# Mutating a nanobody against a bacterial plasmid stabilization protein

The target is a bacterial plasmid stabilization protein: MNSAKFDPEAQAEFLSAVMYYEKCQEGLGRRFRLLVESAVQKIVESPFIYRTLKAPFRRYLLPKFPYSIIYSIEPDHIRIIAVAHNKRKPGYWSNRFQNLQKSSDK

The starting nanobody, numbered sequentially along its chain: DVQLVESGGGLVQPGGSLRLSCAASESISSYLQIAWYRQGPGEQRELVAVIYMFGRTNYADSVKGRFTISRDNAKNMVYLLMSNLRPEDTAVYYCNRGGSGPWGQGTQVTVSS

Predicted complex (target, then binder):
């Protein structure tokens, strides 16, 4: 499948990082956003070629920024599990995969 | 699991305008992209326009300056505003999350005098 869906926490991490970089320097948040969007598109195009961590997790290491995209390959889409700063605790996102439930926030 | 349903097609004269609508059955804000494709008679399906999660857009060269893709996340809608239509724009138009199935029925646009 050629689509990517962000977990809620990954979407929040992505937005937060964009906002952080834009506060650091005008235009830097836009550059980060474009790089993540490009990276996710590359993952969708060739999901199996990037580094396998511990199954089922895979990692795309972003150039130029200290971030990684943590993802898994689902039957009908690519699941973006985290937009993870490289200095955060390794595997802090791992419970998202095991315990993620479809929307239950009502 | 989102269903995407196309509407707004019709018959128009060359130079005319149409706005296509893509209605989603649930929130589309978490998807990297939503895009419009078209397939003319006897042709391969081709990308027309794409809108990304945070609003960036891209267009096929053949429609740049004439077509505008937009989205309304609150209404779960994606639109394609088509202006200055030409006979070669005649096609079934589809919206999709990434350019692979499943495809909806699409909406027919016919540009003819």
């Amino acid at each position: 499948m050629n689509s990517a869906k962000f977990d809620p926490e990954a979407q929040a991490e992505f937005l937060s990082a964009v906002m952080y970089y834009e506060k650091c320097q005008e235009g830097l948040g836009r550059r980060f956003r474009l790089l993540v969007e490009s990276a996710v598109q590359k993952i969708v195009e060739s999901p199996f070629i990037y580094r396998t961590l511990k199954a089922p997790f895979r990692r795309y290491l972003l150039p130029k920024f200290p971030y990684s995209i943590i993802y898994s390959i689902e039957p009908d889409h690519i699941r973006i599990i985290a937009v993870a700063h490289n200095k955060r605790k390794p595997g802090y996102w791992s419970n998202r995969f095991q315990n993620l439930q479809k929307s239950s926030d009502k | 699991d989102v269903q995407l349903v196309e509407s707004g097609g019709g018959l128009v004269q060359p130079g005319g305008s149409l706005r296509l609508s893509c209605a989603a059955s649930e929130s589309i804000s978490s998807y990297l992209q939503i895009a419009w494709y078209r397939q003319g008679p006897g042709e391969q399906r081709e990308l027309v326009a794409v809108i990304y999660m945070f609003g960036r857009t891209n267009y096929a060269d053949s429609v740049k300056g004439r077509f505008t893709i937009s989205r309304d996340n609150a209404k779960n809608m994606v639109y394609l505003l088509m202006s200055n239509l030409r006979p070669e724009d005649t096609a079934v138009y589809y919206c999709n999350r990434g350019g692979s199935g499943p495809w909806g029925q699409g909406t027919q646009v016919t540009v003819s005098s």

All structures and mutation effects here are computed predictions, not measurements.

## Design 1: S30G

The binder's S30, in CDR1, rests against target K5 and shares a backbone hydrogen bond with target F6. What does S30G do to target engagement?

Result: Engagement is predicted to strengthen, and S30G joins the baseline. Glycine keeps the F6 bond, although the K5 contact disappears, as does binder S29's bond to target Q11. These losses don't explain a gain, but glycine's flexibility may help the loop settle.

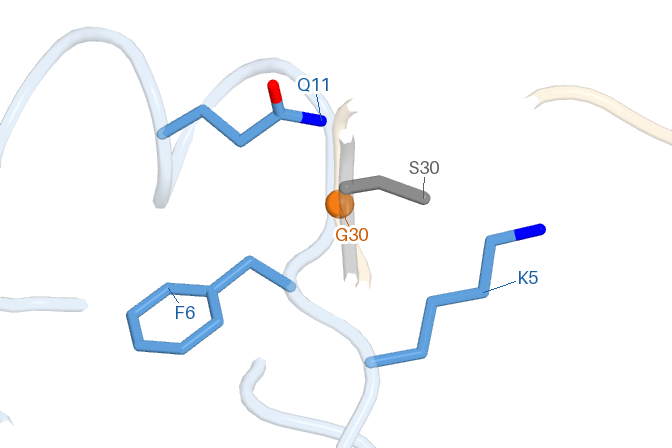
S30G beside target K5, F6 and Q11, with the old side chain in gray, the new in orange and the target in blue. Only one of the repeated predictions is pictured each time, with dashes for its possible hydrogen bonds; the description keeps to bonds found in a majority of the models.

## Design 2: R56N

In CDR2, R56 lies against target L34 and forms a salt bridge with E37, close to the target's similarly charged R33. Is binding preserved with R56N?

Result: No, predicted binding falls sharply. The variant has no reliable pose, so its contacts are unknown. Shorter, uncharged asparagine probably cannot replace the salt bridge.

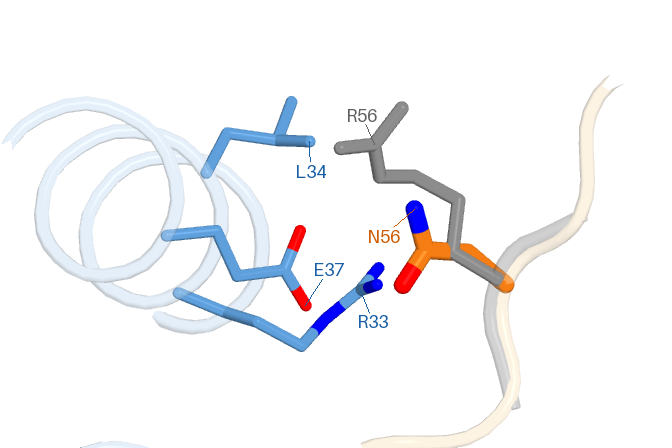
R56N laid onto the earlier design's pose, with target R33, L34 and E37.

## Design 3: F54L

F54, also in CDR2, sits against the target's helical F14 and L15. Is F54L a favourable mutation?

Result: Yes, it is predicted to be favourable, and it is carried forward. Leucine keeps F14 and trades L15 for target R33. A smaller, still hydrophobic side chain may fit this surface better than a ring.

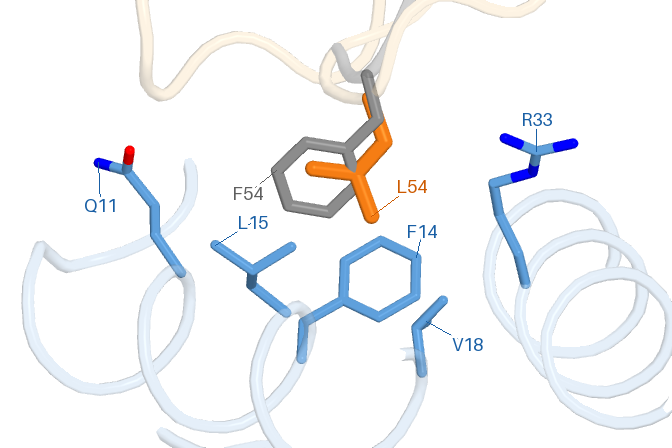
F54L among target Q11, F14, L15, V18 and R33.

## Design 4: R97M

In CDR3, R97 leans on target S3. Would R97M outcompete the baseline?

Result: Plausibly not; the two are predicted to be evenly matched, and R97 stays. Methionine only grazes S3, suggesting that this packing contributes little.

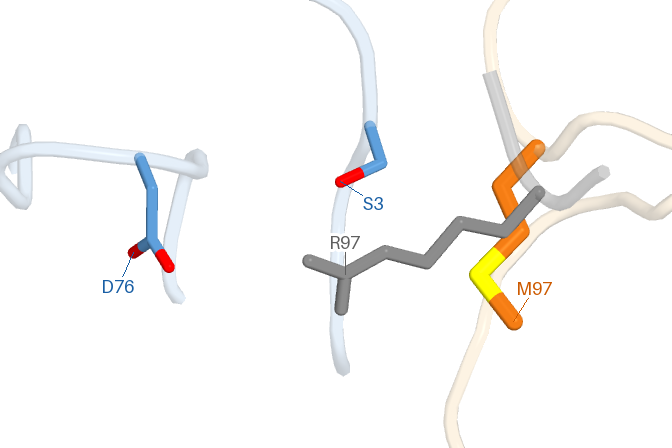
R97M with target S3 and D76.

## Design 5: L32F

CDR1's L32 shares a backbone hydrogen bond with target A4 and nestles against target F6, E37 and V40. Does L32F weaken binding?

Result: No, predicted binding strengthens, and the baseline gains L32F. Phenylalanine keeps those contacts and adds packing against A4, while binder S29's bond to target Q11 returns. The larger side chain probably fills the space between the target's strand and helix more completely.

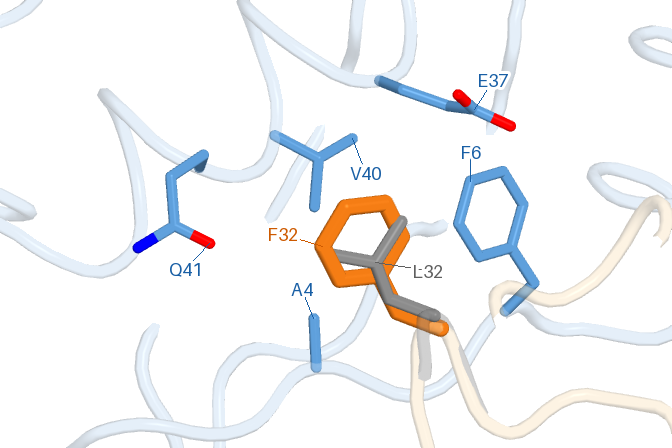
L32F among target A4, F6, E37, V40 and Q41.

## Design 6: G99R

G99, in CDR3, has no consistent contact with the target. How should G99R affect engagement?

Result: Stronger engagement is expected, and G99R is kept. Arginine lies against target E45, forms a salt bridge with it, and bonds through its backbone to target N2. Binder R97 now hydrogen-bonds to target S3 instead of packing there, and binder S100 gains a bond to N2. The new charge pair is the likeliest source of the gain.

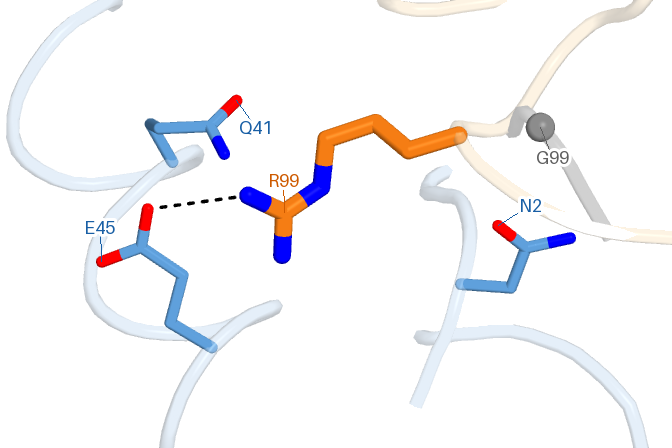
G99R with target N2, Q41 and E45.

## Design 7: L54F

Binder L54 touches target F14 and R33. Is binding preserved when L54F restores the original residue in the current baseline?

Result: No, predicted binding is greatly reduced. The ring again contacts target F14 and L15, and the binder loses hydrogen bonds from S29, R97 and R99. Its bulk may shift the whole binder.

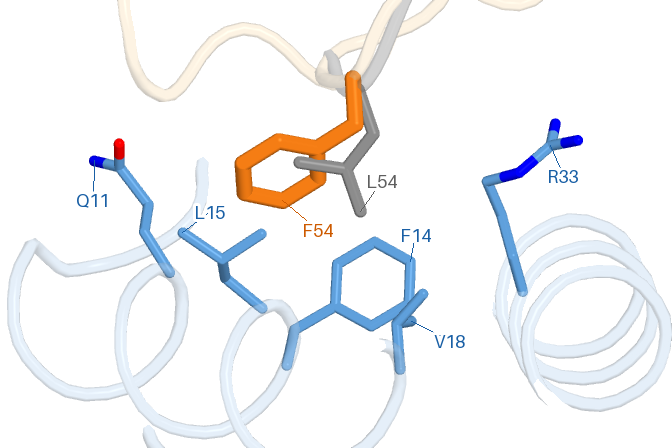
L54F among target Q11, F14, L15, V18 and R33.

## Design 8: S100R

CDR3's S100 hydrogen-bonds to target N2 through both backbone and side chain. Does S100R favour binding?

Result: It is predicted to be neutral, so S100 stays. The backbone bond survives, while the side-chain bond and binder R97's bond to target S3 vanish. Both seem dispensable.

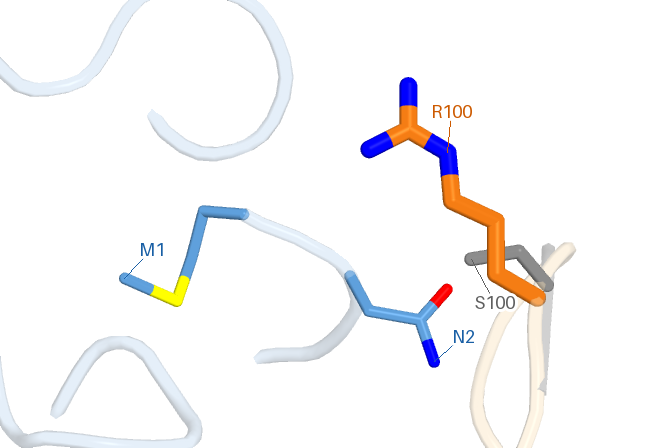
S100R beside target M1 and N2.

## Design 9: S29R

The backbone of S29, in CDR1, hydrogen-bonds to target Q11. Would S29R beat the baseline to the target?

Result: Plausibly not; predicted binding is about equal, and the baseline stands. Arginine merely brushes Q11, and binder R97 loses its bond to target S3. The Q11 bond appears to matter little by itself.

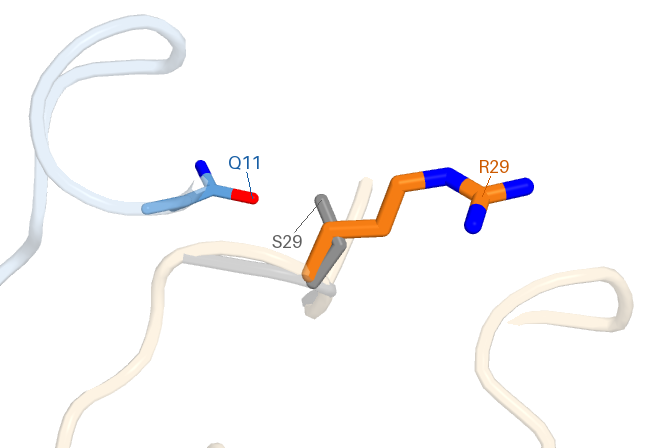
S29R beside target Q11.

## Design 10: L54E

Binder L54 offers a nonpolar surface to target F14 and R33. Does L54E weaken binding?

Result: Yes, predicted binding is far weaker. Glutamate keeps the F14 contact but forms no salt bridge with R33, while binder R97 gains packing on target S3. An unpaired charge against a hydrophobic patch is probably costly.

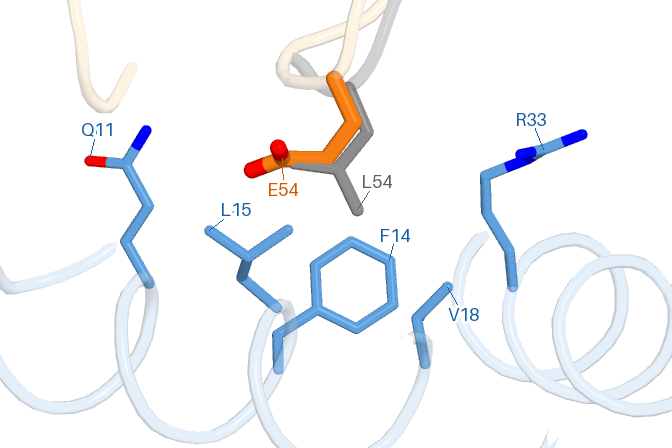
L54E among target Q11, F14, L15, V18 and R33.

## Design 11: G101L

In CDR3, G101 makes a backbone hydrogen bond to target N2. What follows for engagement with G101L?

Result: Essentially no change is predicted, and G101 stays. Leucine finds no stable contact, and binder R97 and S100 lose bonds to target S3 and N2, respectively. Individual bonds to this end of the target seem to be worth little.

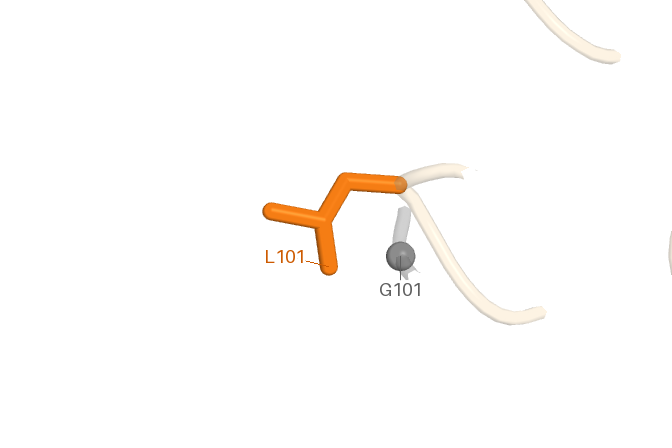
G101L, with no target residue close enough to be drawn.

## Design 12: L54Y

Back in CDR2, L54 rests on target F14 and R33. Does binding hold up with L54Y?

Result: No, it is predicted to drop. Tyrosine contacts target F14 and L15 and hydrogen-bonds to the backbone of target Q11, while binder R97 swaps its bond to target S3 for packing. As with phenylalanine, the ring seems a poorer fit, though the new bond may soften the cost.

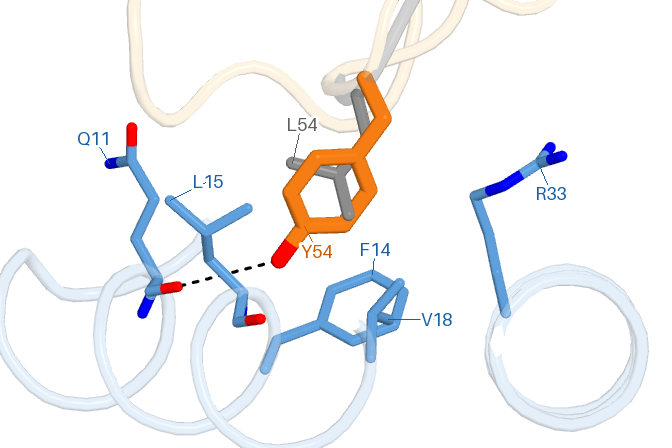
L54Y among target Q11, F14, L15, V18 and R33.

## Design 13: Q33H

CDR1's Q33 only skims target Q41. Is Q33H a helpful mutation?

Result: No, it is predicted to be unfavourable. Histidine makes glancing contact with target N2 and Q41, and binder R97's bond to target S3 goes. Neutral designs lose that bond too, so the contacts leave this decline unexplained.

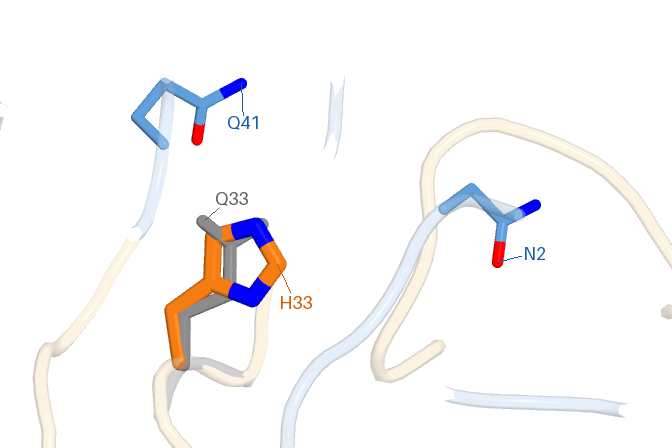
Q33H with target N2 and Q41.

## Design 14: G98Y

G98, in CDR3, lightly touches target N2 and S3. Would G98Y outcompete the baseline?

Result: No, it would be expected to lose. Despite its size, tyrosine makes only faint contact with target N2 and Q41. The loop may need glycine's compactness or flexibility here.

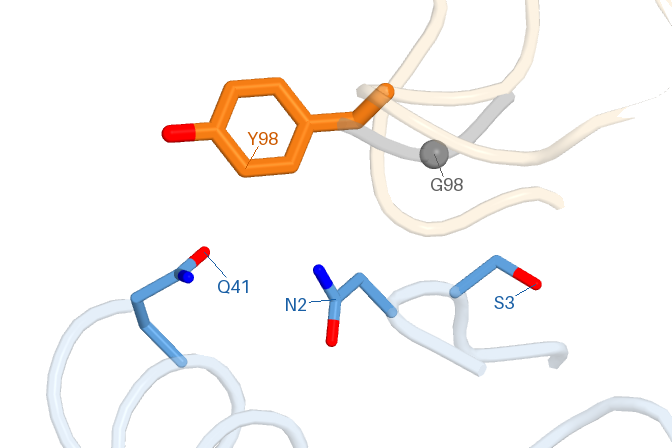
G98Y with target N2, S3 and Q41.

## Design 15: S100A

Binder S100 holds target N2 through its hydroxyl and its backbone. Does S100A weaken binding?

Result: No, modelled binding looks unaffected, and the baseline is unchanged. Alanine hardly reaches N2. Together with S100R, this suggests a tolerant position.

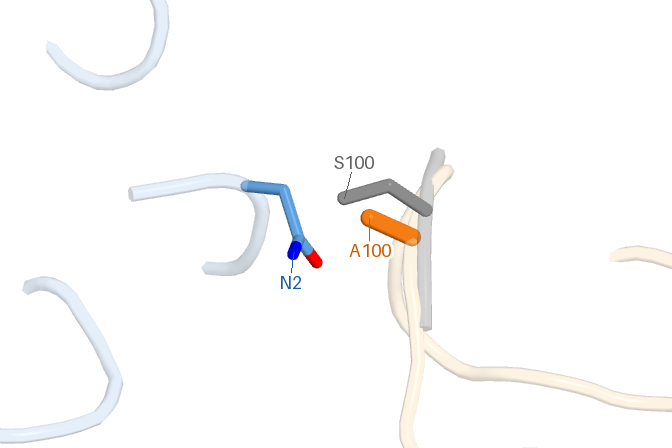
S100A beside target N2.

## Design 16: Y52N

CDR2's Y52 lies against target E37. What is the consequence of Y52N for engagement?

Result: Much weaker engagement is predicted. Asparagine hydrogen-bonds to E37, but the packing is gone, and binder R97 and R99 lose their respective bonds to target S3 and N2. A small polar group apparently cannot replace the broad ring.

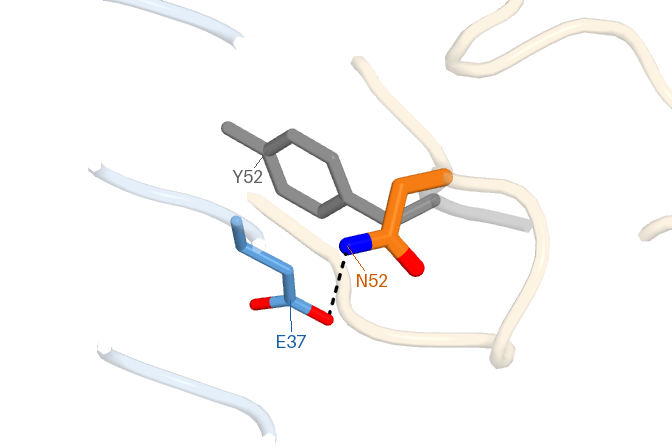
Y52N beside target E37.

## Design 17: S29F

Binder S29 meets target Q11 through a backbone hydrogen bond. Is binding preserved with S29F?

Result: No, predicted binding drops steeply. Phenylalanine presses against Q11 without that bond, and binder R97 exchanges its bond to target S3 for a salt bridge with target D76. Since S29R loses the same bonds harmlessly, the rigid ring may be the problem, perhaps by displacing the loop.

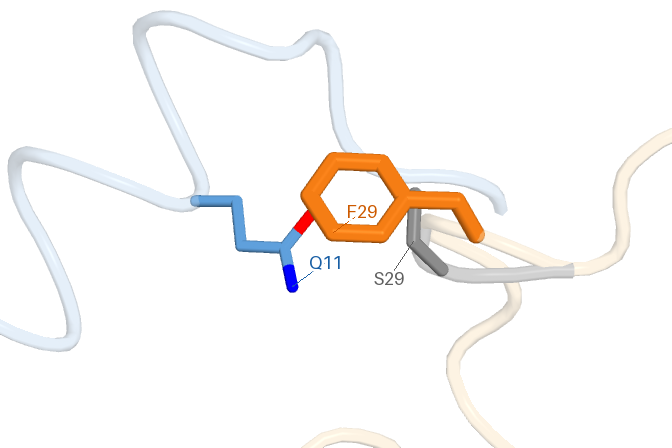
S29F beside target Q11.

## The best design: S30G+L32F+F54L+G99R

This combination has a confidently modelled interface and is predicted to bind far better than the starting nanobody.

Its sequence: DVQLVESGGGLVQPGGSLRLSCAASESISGYFQIAWYRQGPGEQRELVAVIYMLGRTNYADSVKGRFTISRDNAKNMVYLLMSNLRPEDTAVYYCNRGRSGPWGQGTQVTVSS

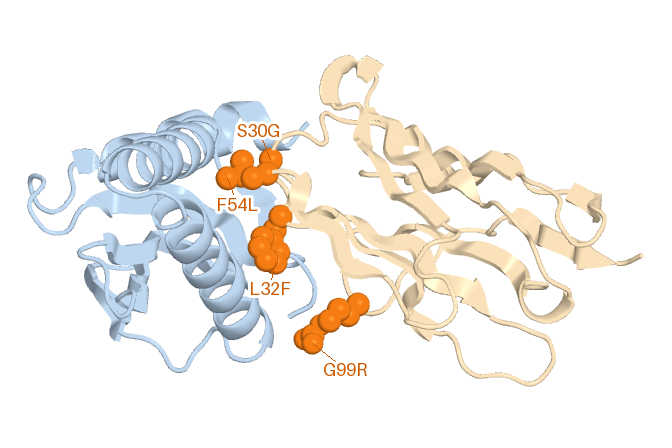
The final complex, with the target in pale blue, the binder in pale orange and the side chains changed by S30G+L32F+F54L+G99R as orange spheres.

## What this target wants from a binder

The predictions favour a CDR1 that pairs its backbone with the target's strand at A4 and F6. Glycine suits binder position 30, and phenylalanine at 32 spans that strand and the helix bearing E37 and V40.

In CDR2, they favour compact, hydrophobic leucine at 54 against target F14 and R33. The neighbouring binder M53 contacts target F6, Q11 and F14, though no mutation tests it. The target's acidic residues appear to want large partners: binder Y52's ring and R56's positive charge at E37, and binder R99's charge at E45.

The predictions argue against rings or a negative charge at binder position 54, short polar replacements at 52 and 56, aromatic bulk at 29 and 98, and histidine at 33. The mutations tried at 97, 100 and 101 make little difference. Overall, side-chain fit and charge pairing look like better guides here than any single hydrogen bond.